The surface that this minibinder covered on the BAH domain of Arabidopsis thaliana ANTI-SILENCING 1 ran from a cluster of aromatic side chains, across the neighbouring loops, to a lysine-rich patch on the strands.

Target sequence: DEYRLYDCVLVGNASEPDSTEPFIGMIIKIWEHANKHIPKKVKLLWFFKPSEIAPYLEGVPNVLANEVFLASGEGLGLANTNQLEAIGGKCSVLCISKDKRNPQPSDEKFNSADFVFCRAFDVGSCKVVDTI

Starting binder, 78 residues: QSNKEKVENFAKILRDLVKNDPELFIALFQDDEDEEKYKSPLDFVDWIQKELSEIYKKSAALGSWVQGRMAHNLVLLQ

The predicted pose of the binder on its target:
Amino acid sequence: DEYRLYDCVLVGNASEPDSTEPFIGMIIKIWEHANKHIPKKVKLLWFFKPSEIAPYLEGVPNVLANEVFLASGEGLGLANTNQLEAIGGKCSVLCISKDKRNPQPSDEKFNSADFVFCRAFDVGSCKVVDTI
Amino acid sequence: QSNKEKVENFAKILRDLVKNDPELFIALFQDDEDEEKYKSPLDFVDWIQKELSEIYKKSAALGSWVQGRMAHNLVLLQ
Repeated sequence: DEYRLYDCVLVGNASEPDSTEPFIGMIIKIWEHANKHIPKKVKLLWFFKPSEIAPYLEGVPNVLANEVFLASGEGLGLANTNQLEAIGGKCSVLCISKDKRNPQPSDEKFNSADFVFCRAFDVGSCKVVDTI
Repeated sequence: QSNKEKVENFAKILRDLVKNDPELFIALFQDDEDEEKYKSPLDFVDWIQKELSEIYKKSAALGSWVQGRMAHNLVLLQ
């Protein structure tokens, strides 16, 4: 019920009523004004689903069914302000390491996560970037 | 409706909001860094329109998703 910095969250896409999939974001800022008529606000750093960036996945290997791509770089599409009330709930997003020398998550942890990410999408260049 | 028209219509909606209730626009779309960086809410909308136009030129799908993430704030006003 209570949201904290770095929670991963679902935001409904009410502007596209035929859409069945919510937006996925990570809370990077939470604030409110002293004026109680101003809504409580969050800043969301976005994740992109494969379908949202499909033209830029050509040549990108081994995209998982529940993989998402953390927004990076600079520009519109990286993050934006939302009302706290726009959040439809929490989700789990597991960060996985591309470096095979690091411990890999257990099958149970991997299978229990709603989403996983290991790479970013740079919104300025519109390219997948392997470094997080 | 063309991608150019989609961006122009969205920017018009935002400018109308700025005209009618600039404090609500600021509350919905800007943080303190944005308020410091842009001299006015209209300058911020100009930036949105420019950036969104460039995104749509690269990919209509990506443009639609980015626009939708911002437009969600407007639906909650209803």

All the structures and outcomes here were computed, by predicting each complex and assessing its interface, and none was measured.

At the start, the binder's helix 5 lay across the target's F23, W46 and F48. Helix 4 leaned on the target's L76, while binder D31 and D32, just past helix 2, paired with the lysine patch. This design was the first baseline.

I26Q, in helix 2, left predicted binding essentially unchanged. The isoleucine had only grazed the target's K41, and the glutamine found no lasting partner, so there was apparently little to lose or gain in the exchange.

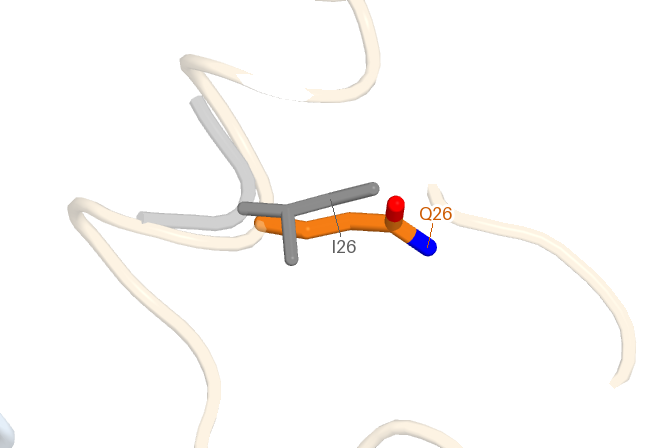
Close-up of I26Q, with the old side chain in gray and the new one in orange; target residues are blue in close-ups, but none is near enough to appear here. In every panel, a dashed line is a polar contact in that particular model; the text counts only contacts that most of the models share.

V75N, in helix 5, probably lowered predicted affinity. The valine had rested against the target's A14 and S15, whereas the asparagine merely brushed S15. A small nonpolar contact seems to have been traded for an amide with no hydrogen bond to repay its loss of water.

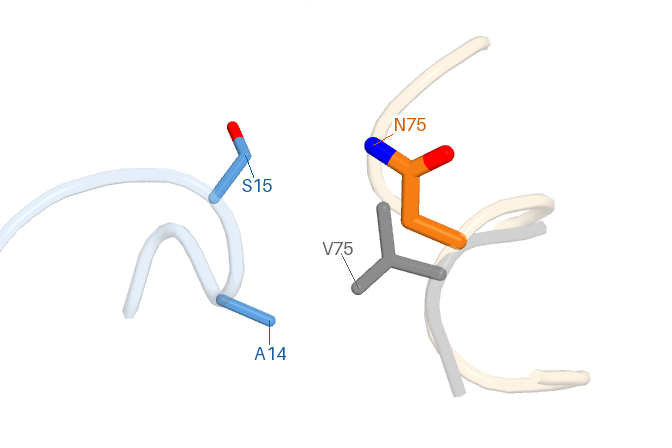
V75N beside the target's A14 and S15.

W47Y/A61K/H72Y was predicted to boost binding and became the baseline. In helix 4, Y47 replaced the tryptophan's packing against target G75 and L76 with a hydrogen bond to the L76 backbone. In helix 5, Y72 gave up the histidine's hydrogen bonds to the backbone of target G12 and A14 and settled against A14, E85 and A86. Position 61 had no stable contact before or after. The tyrosines looked the likelier contributors, although the three effects could not be separated.

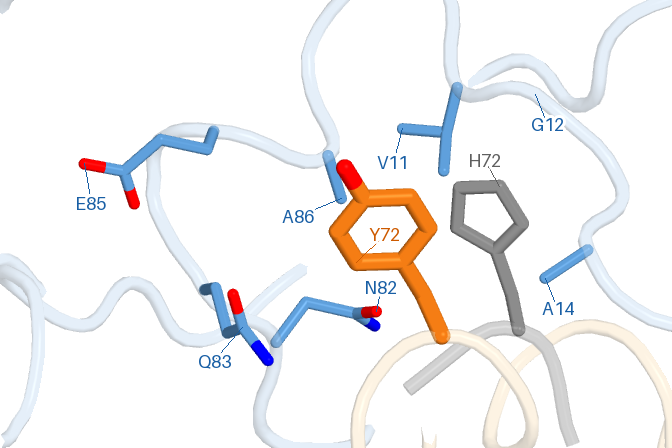
H72Y among target residues V11, G12, A14, N82, Q83, E85 and A86.

With F29Y/R69I/Y72F, predicted binding was weaker. The binder's R69, in helix 5, had lain against target F23, W46 and F48, hydrogen-bonded to the F47 backbone and formed a salt bridge with E52. Aromatic rings beside a carboxylate make a natural home for a cation. Isoleucine kept some packing but lost F47, F48 and E52, which I took as the likeliest cause. Binder position 29 remained marginal, and F72 still found packing partners.

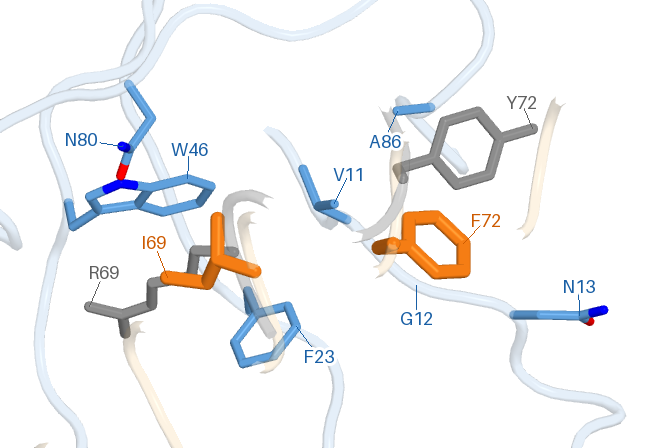
R69I and Y72F, with target residues including V11, G12, F23, W46 and N80.

A27I/G68H/M70Y made no appreciable difference to predicted affinity. I27 touched the target's H33 and I38, just as alanine had. In helix 5, H68 added hydrogen bonds to target N13 and S15, and Y70 reached target N80, but the binder's R69 lost its bond to the target's F47 backbone. Gains and losses may have cancelled.

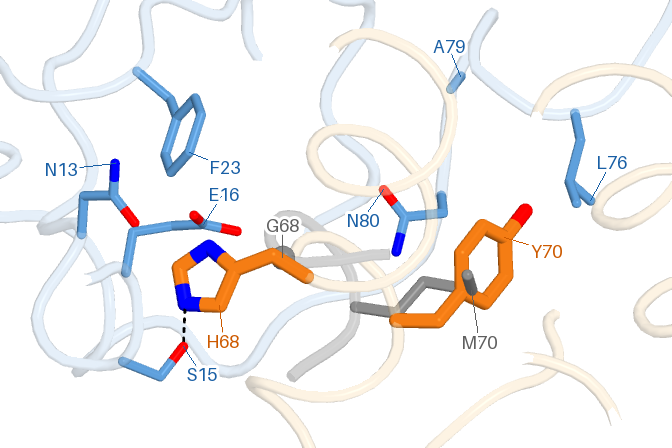
G68H and M70Y, with the target's N13, S15, E16, F23, L76 and N80.

By the model, S2T/L42F/Q49E was about as likely to bind as the baseline. None of these positions, one near the binder's N terminus and two in helix 4, engaged the target steadily with either side chain. Contacts shifted elsewhere to no net effect.

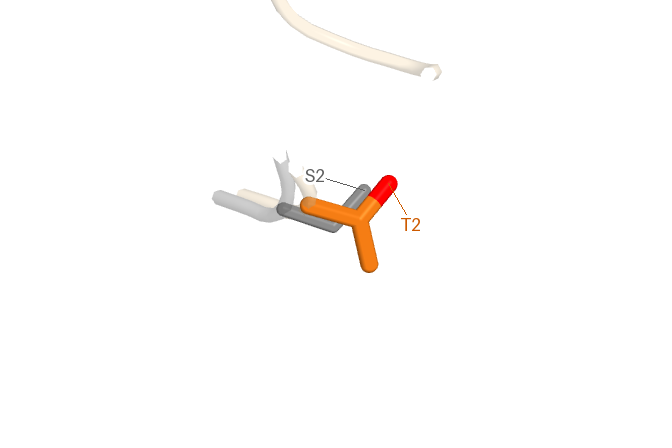
S2T, with no target residue near enough to be drawn.

M70Y alone gave slightly stronger predicted binding and was carried forward. The tyrosine preserved the methionine's contact with target L76 and extended it to N80, so the broad ring plausibly covered this stretch a little better. The binder's L28 also regained contact with target Q83. The same mutation had brought no net benefit alongside A27I/G68H, which suggested that those partners had masked it.

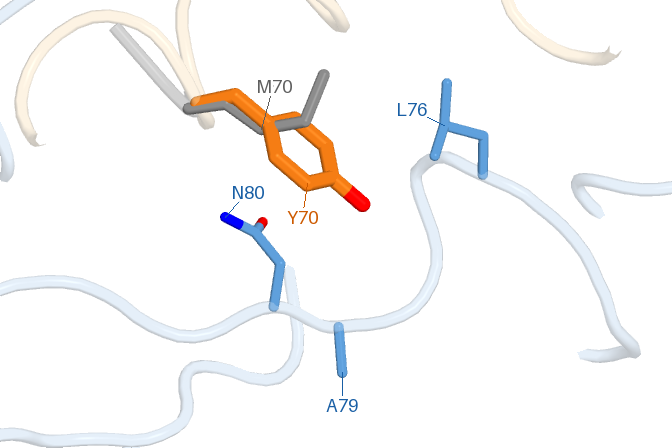
M70Y next to the target's L76, A79 and N80.

Predicted affinity held level with L62N. The leucine, early in helix 5, had packed against target F48 and F121, while the asparagine made only glancing contacts. Meanwhile the binder's K61 picked up target S51 and E52, with a hydrogen bond to the serine, perhaps making up for the lost hydrophobic contact.

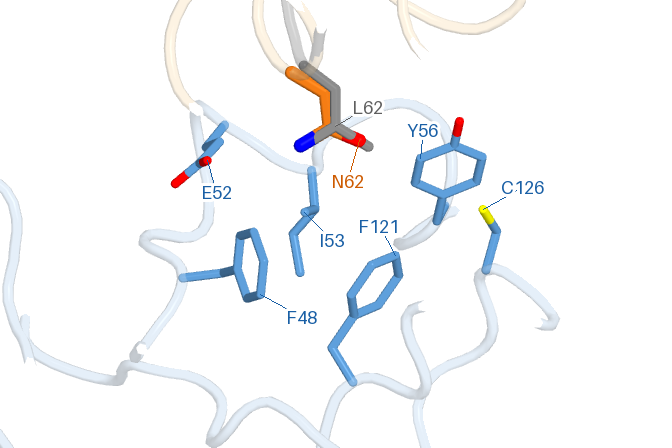
L62N amid the target's F48, E52, I53, Y56, F121 and C126.

F29Q/E51Q/V75I was predicted neither to boost nor to diminish binding. Position 29 stayed at the fringe of target T81. Q51 lay against target L76 as the glutamate had, suggesting that this contact did not need a charge. I75 sat more firmly on target A14, and binder N73 gained hydrogen bonds to target Q83, but D31 lost its salt bridge to target K29.

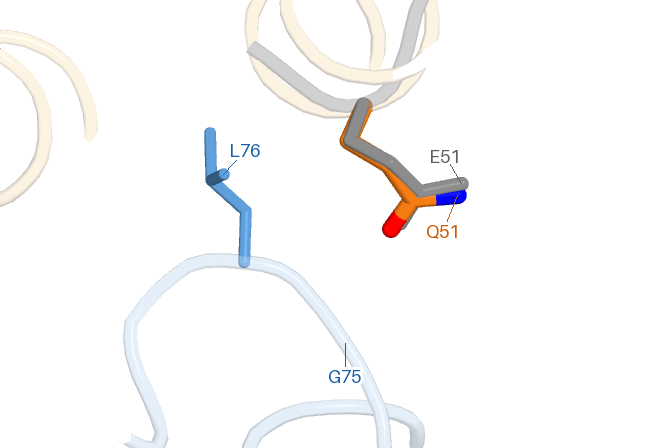
E51Q alongside the target's G75 and L76.

F29H/R69F/A71S was far less likely to bind, by the model. F69 still met the target's F23 and W46, but a neutral ring could replace neither the salt bridge to E52 nor the hydrogen bond to the F47 backbone. S71 gained contact with target S15, H29 stayed peripheral, and binder D31 loosened its hold on the lysine patch. Aromatic packing at 69 was apparently a poor substitute for charge, though the other mutations may have shared the blame.

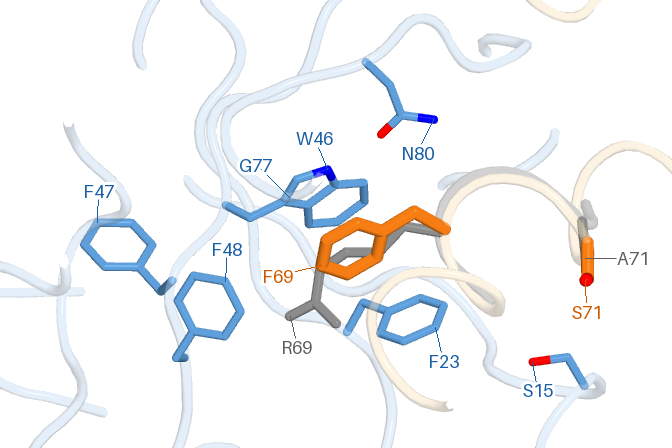
R69F and A71S, with target residues including S15, F23, W46, F47 and F48.

The binder mutation L76N had little effect on predicted binding. At this end of helix 5, the leucine had leaned on target Q83, and the asparagine hydrogen-bonded to it instead. A glutamine offers both methylene groups and an amide, which may be why either partner served.

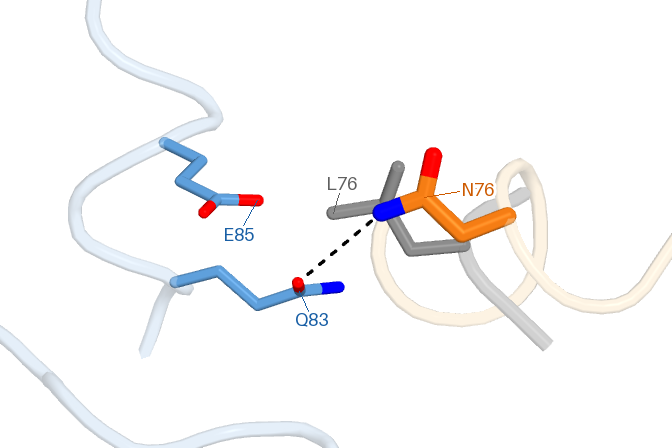
Binder mutation L76N near the target's Q83 and E85.

For I48L/S59N/W65I, predicted affinity stayed close to the baseline. L48 maintained the contact with target L76, and N59, in the loop before helix 5, engaged target Y56 more fully. I65 lost the tryptophan's contact with target S51 but held on to F23 and E52, so a large ring seemed dispensable there.

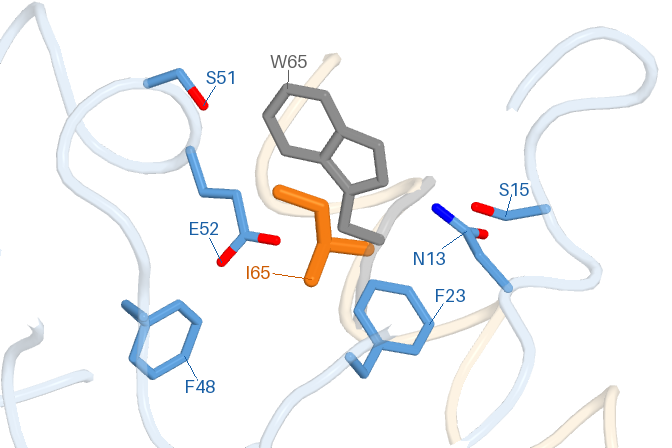
W65I with the target's N13, S15, F23, F48, S51 and E52.

E33Q/R69W/L76Y was predicted to diminish binding. W69 covered the target's F23, W46 and F48 but lacked the arginine's polar links to F47 and E52. In helix 3, Q33 gave up a salt bridge with target K43, while Y76 moved from target Q83 to H37 and P39. With the aromatic cluster still covered, the missing charge pairs were a reasonable explanation.

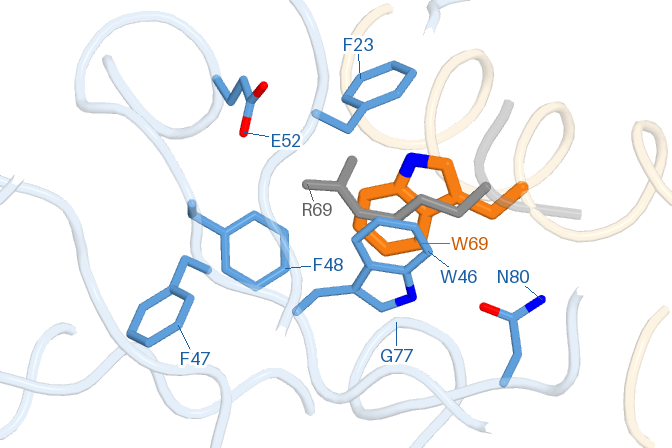
R69W with the target's F23, W46, F47, F48, E52, G77 and N80.

Predicted binding was far weaker for E33Y/E51W/R69A. The model could not place this binder on the target with any certainty, so there were no new contacts to interpret. The replaced side chains had supplied salt bridges to target K43 and E52, along with packing against its L76 and aromatic cluster. Disturbing all three regions together was presumably too much.

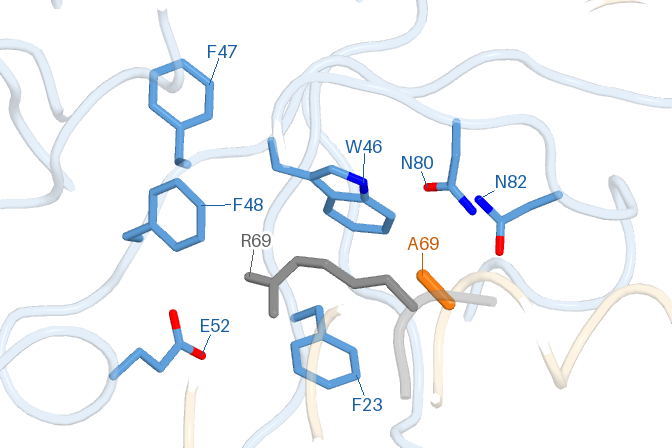
R69A, drawn with the target's F23, W46, F47, F48, E52, N80 and N82.

G68K/R69L/Y72R came out about even with the baseline in predicted affinity. L69 kept target F23 and W46 and lost the links to F47 and E52, much as isoleucine had. This time, however, R72 lay against target V11 and F23 and hydrogen-bonded to N82 and the G12 backbone, while K68 formed a salt bridge with target D18. The new cations may have compensated, making R69 replaceable in this setting.

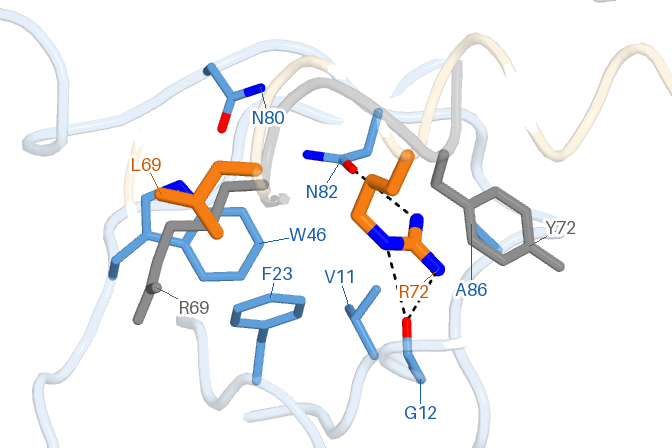
R69L and Y72R, with target residues including V11, G12, F23, W46 and N82.

Y70V slightly weakened predicted binding. The valine still touched target L76 but fell short of N80, and binder I55 lost its own contact with that leucine. This fitted the earlier M70Y result, in which reaching the target's N80 went with a small advantage.

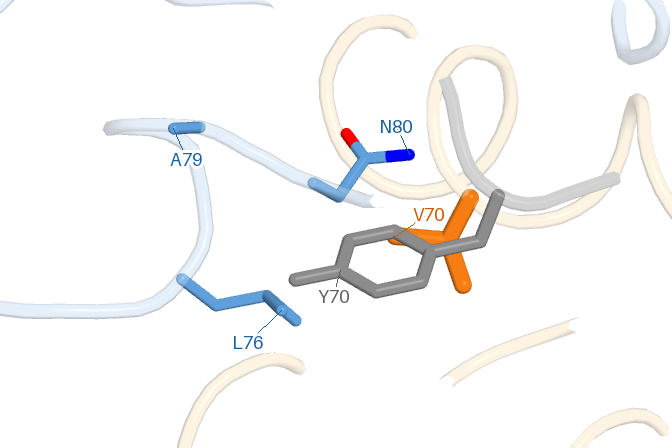
Y70V beside the target's L76, A79 and N80.

Predicted affinity was slightly higher with W65V/V66I/Y70M, which became the baseline. V65 exchanged target S51 for F48 while retaining F23 and E52, and I66 stayed on target L76 and G77 but left F48. The restored M70 now reached target N80, so that contact did not require tyrosine. Binder K61 also gained a salt bridge with target E16. Helix 5 may have seated a little better, though no single mutation could be credited.

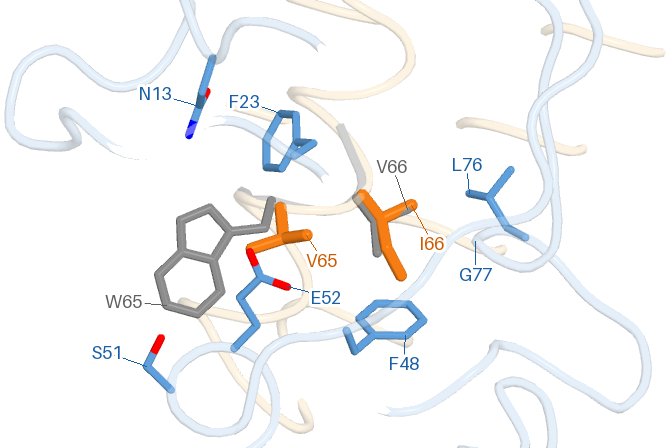
W65V and V66I, with target residues including F23, F48, E52, L76 and G77.

L52R/Y72W/N73Y made the design less likely to bind, by the model. R52 stayed against target L76, W72 hydrogen-bonded to the target's G12 backbone, and Y73 spread over target K41, T81, N82 and Q83. These richer contacts did not explain the decline. Possible costs were the charge placed beside a hydrophobic side chain and the loosening of helix 2, where binder L24 and L28 both lost target I38.

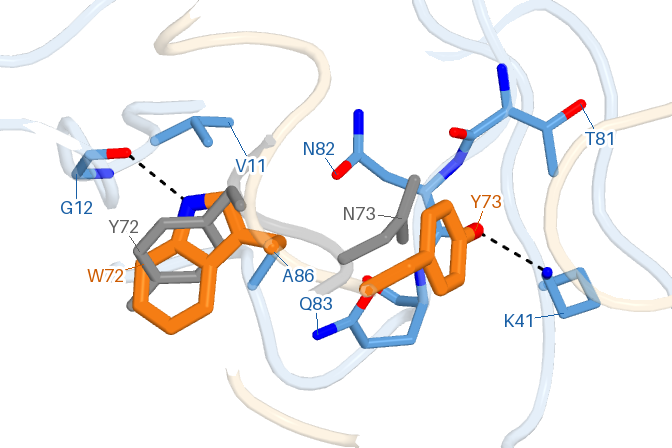
Y72W and N73Y among the target's V11, G12, K41, T81, N82, Q83 and A86.

The best design overall was therefore the baseline set by W65V/V66I/Y70M. With position 70 back at methionine, it differed from the start by W47Y/A61K/W65V/V66I/H72Y. Its predicted binding was far stronger than the starting design's, and its interface was modelled with confidence.

Final sequence: QSNKEKVENFAKILRDLVKNDPELFIALFQDDEDEEKYKSPLDFVDYIQKELSEIYKKSAKLGSVIQGRMAYNLVLLQ

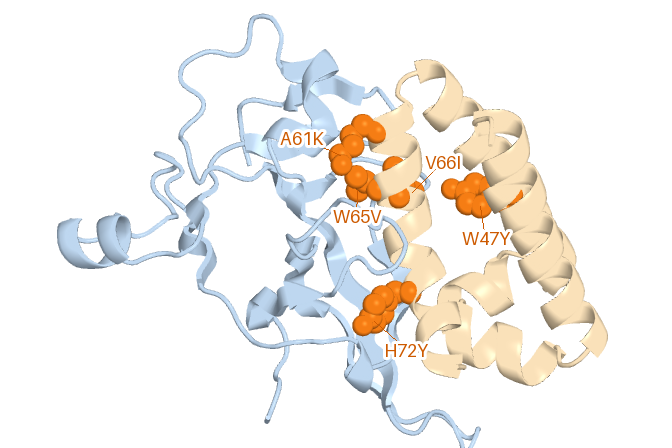
The whole final complex, with the target in pale blue, the binder in pale orange and the side chains that differ from the start as orange spheres.

Taken together, the predictions favored a binder that presented arginine at 69 to the target's F23, W46 and F48, where it could also reach E52 and the F47 backbone. Around it they favored moderately sized hydrophobic side chains at 65 and 66, and a methionine or tyrosine at 70 spanning target L76 and N80. Tyrosines at 47 and 72 and lysine at 61 were favored as a set. In the best design, binder E51, L52 and I55 helped enclose the target's L76, and the acidic run D31, D32 and E33 faced its K29 and K43. Binder positions 26, 62 and 76 each tolerated an amide side chain.

The main thing to avoid, by the model, was removing R69 without supplying another cation nearby, even when an aromatic ring took its place, although every such variant carried other mutations too. The predictions also disfavored combining arginine at 52 with bulkier rings at 72 and 73, slightly disfavored a short valine at 70, and probably disfavored asparagine in place of the small hydrophobic side chain at 75.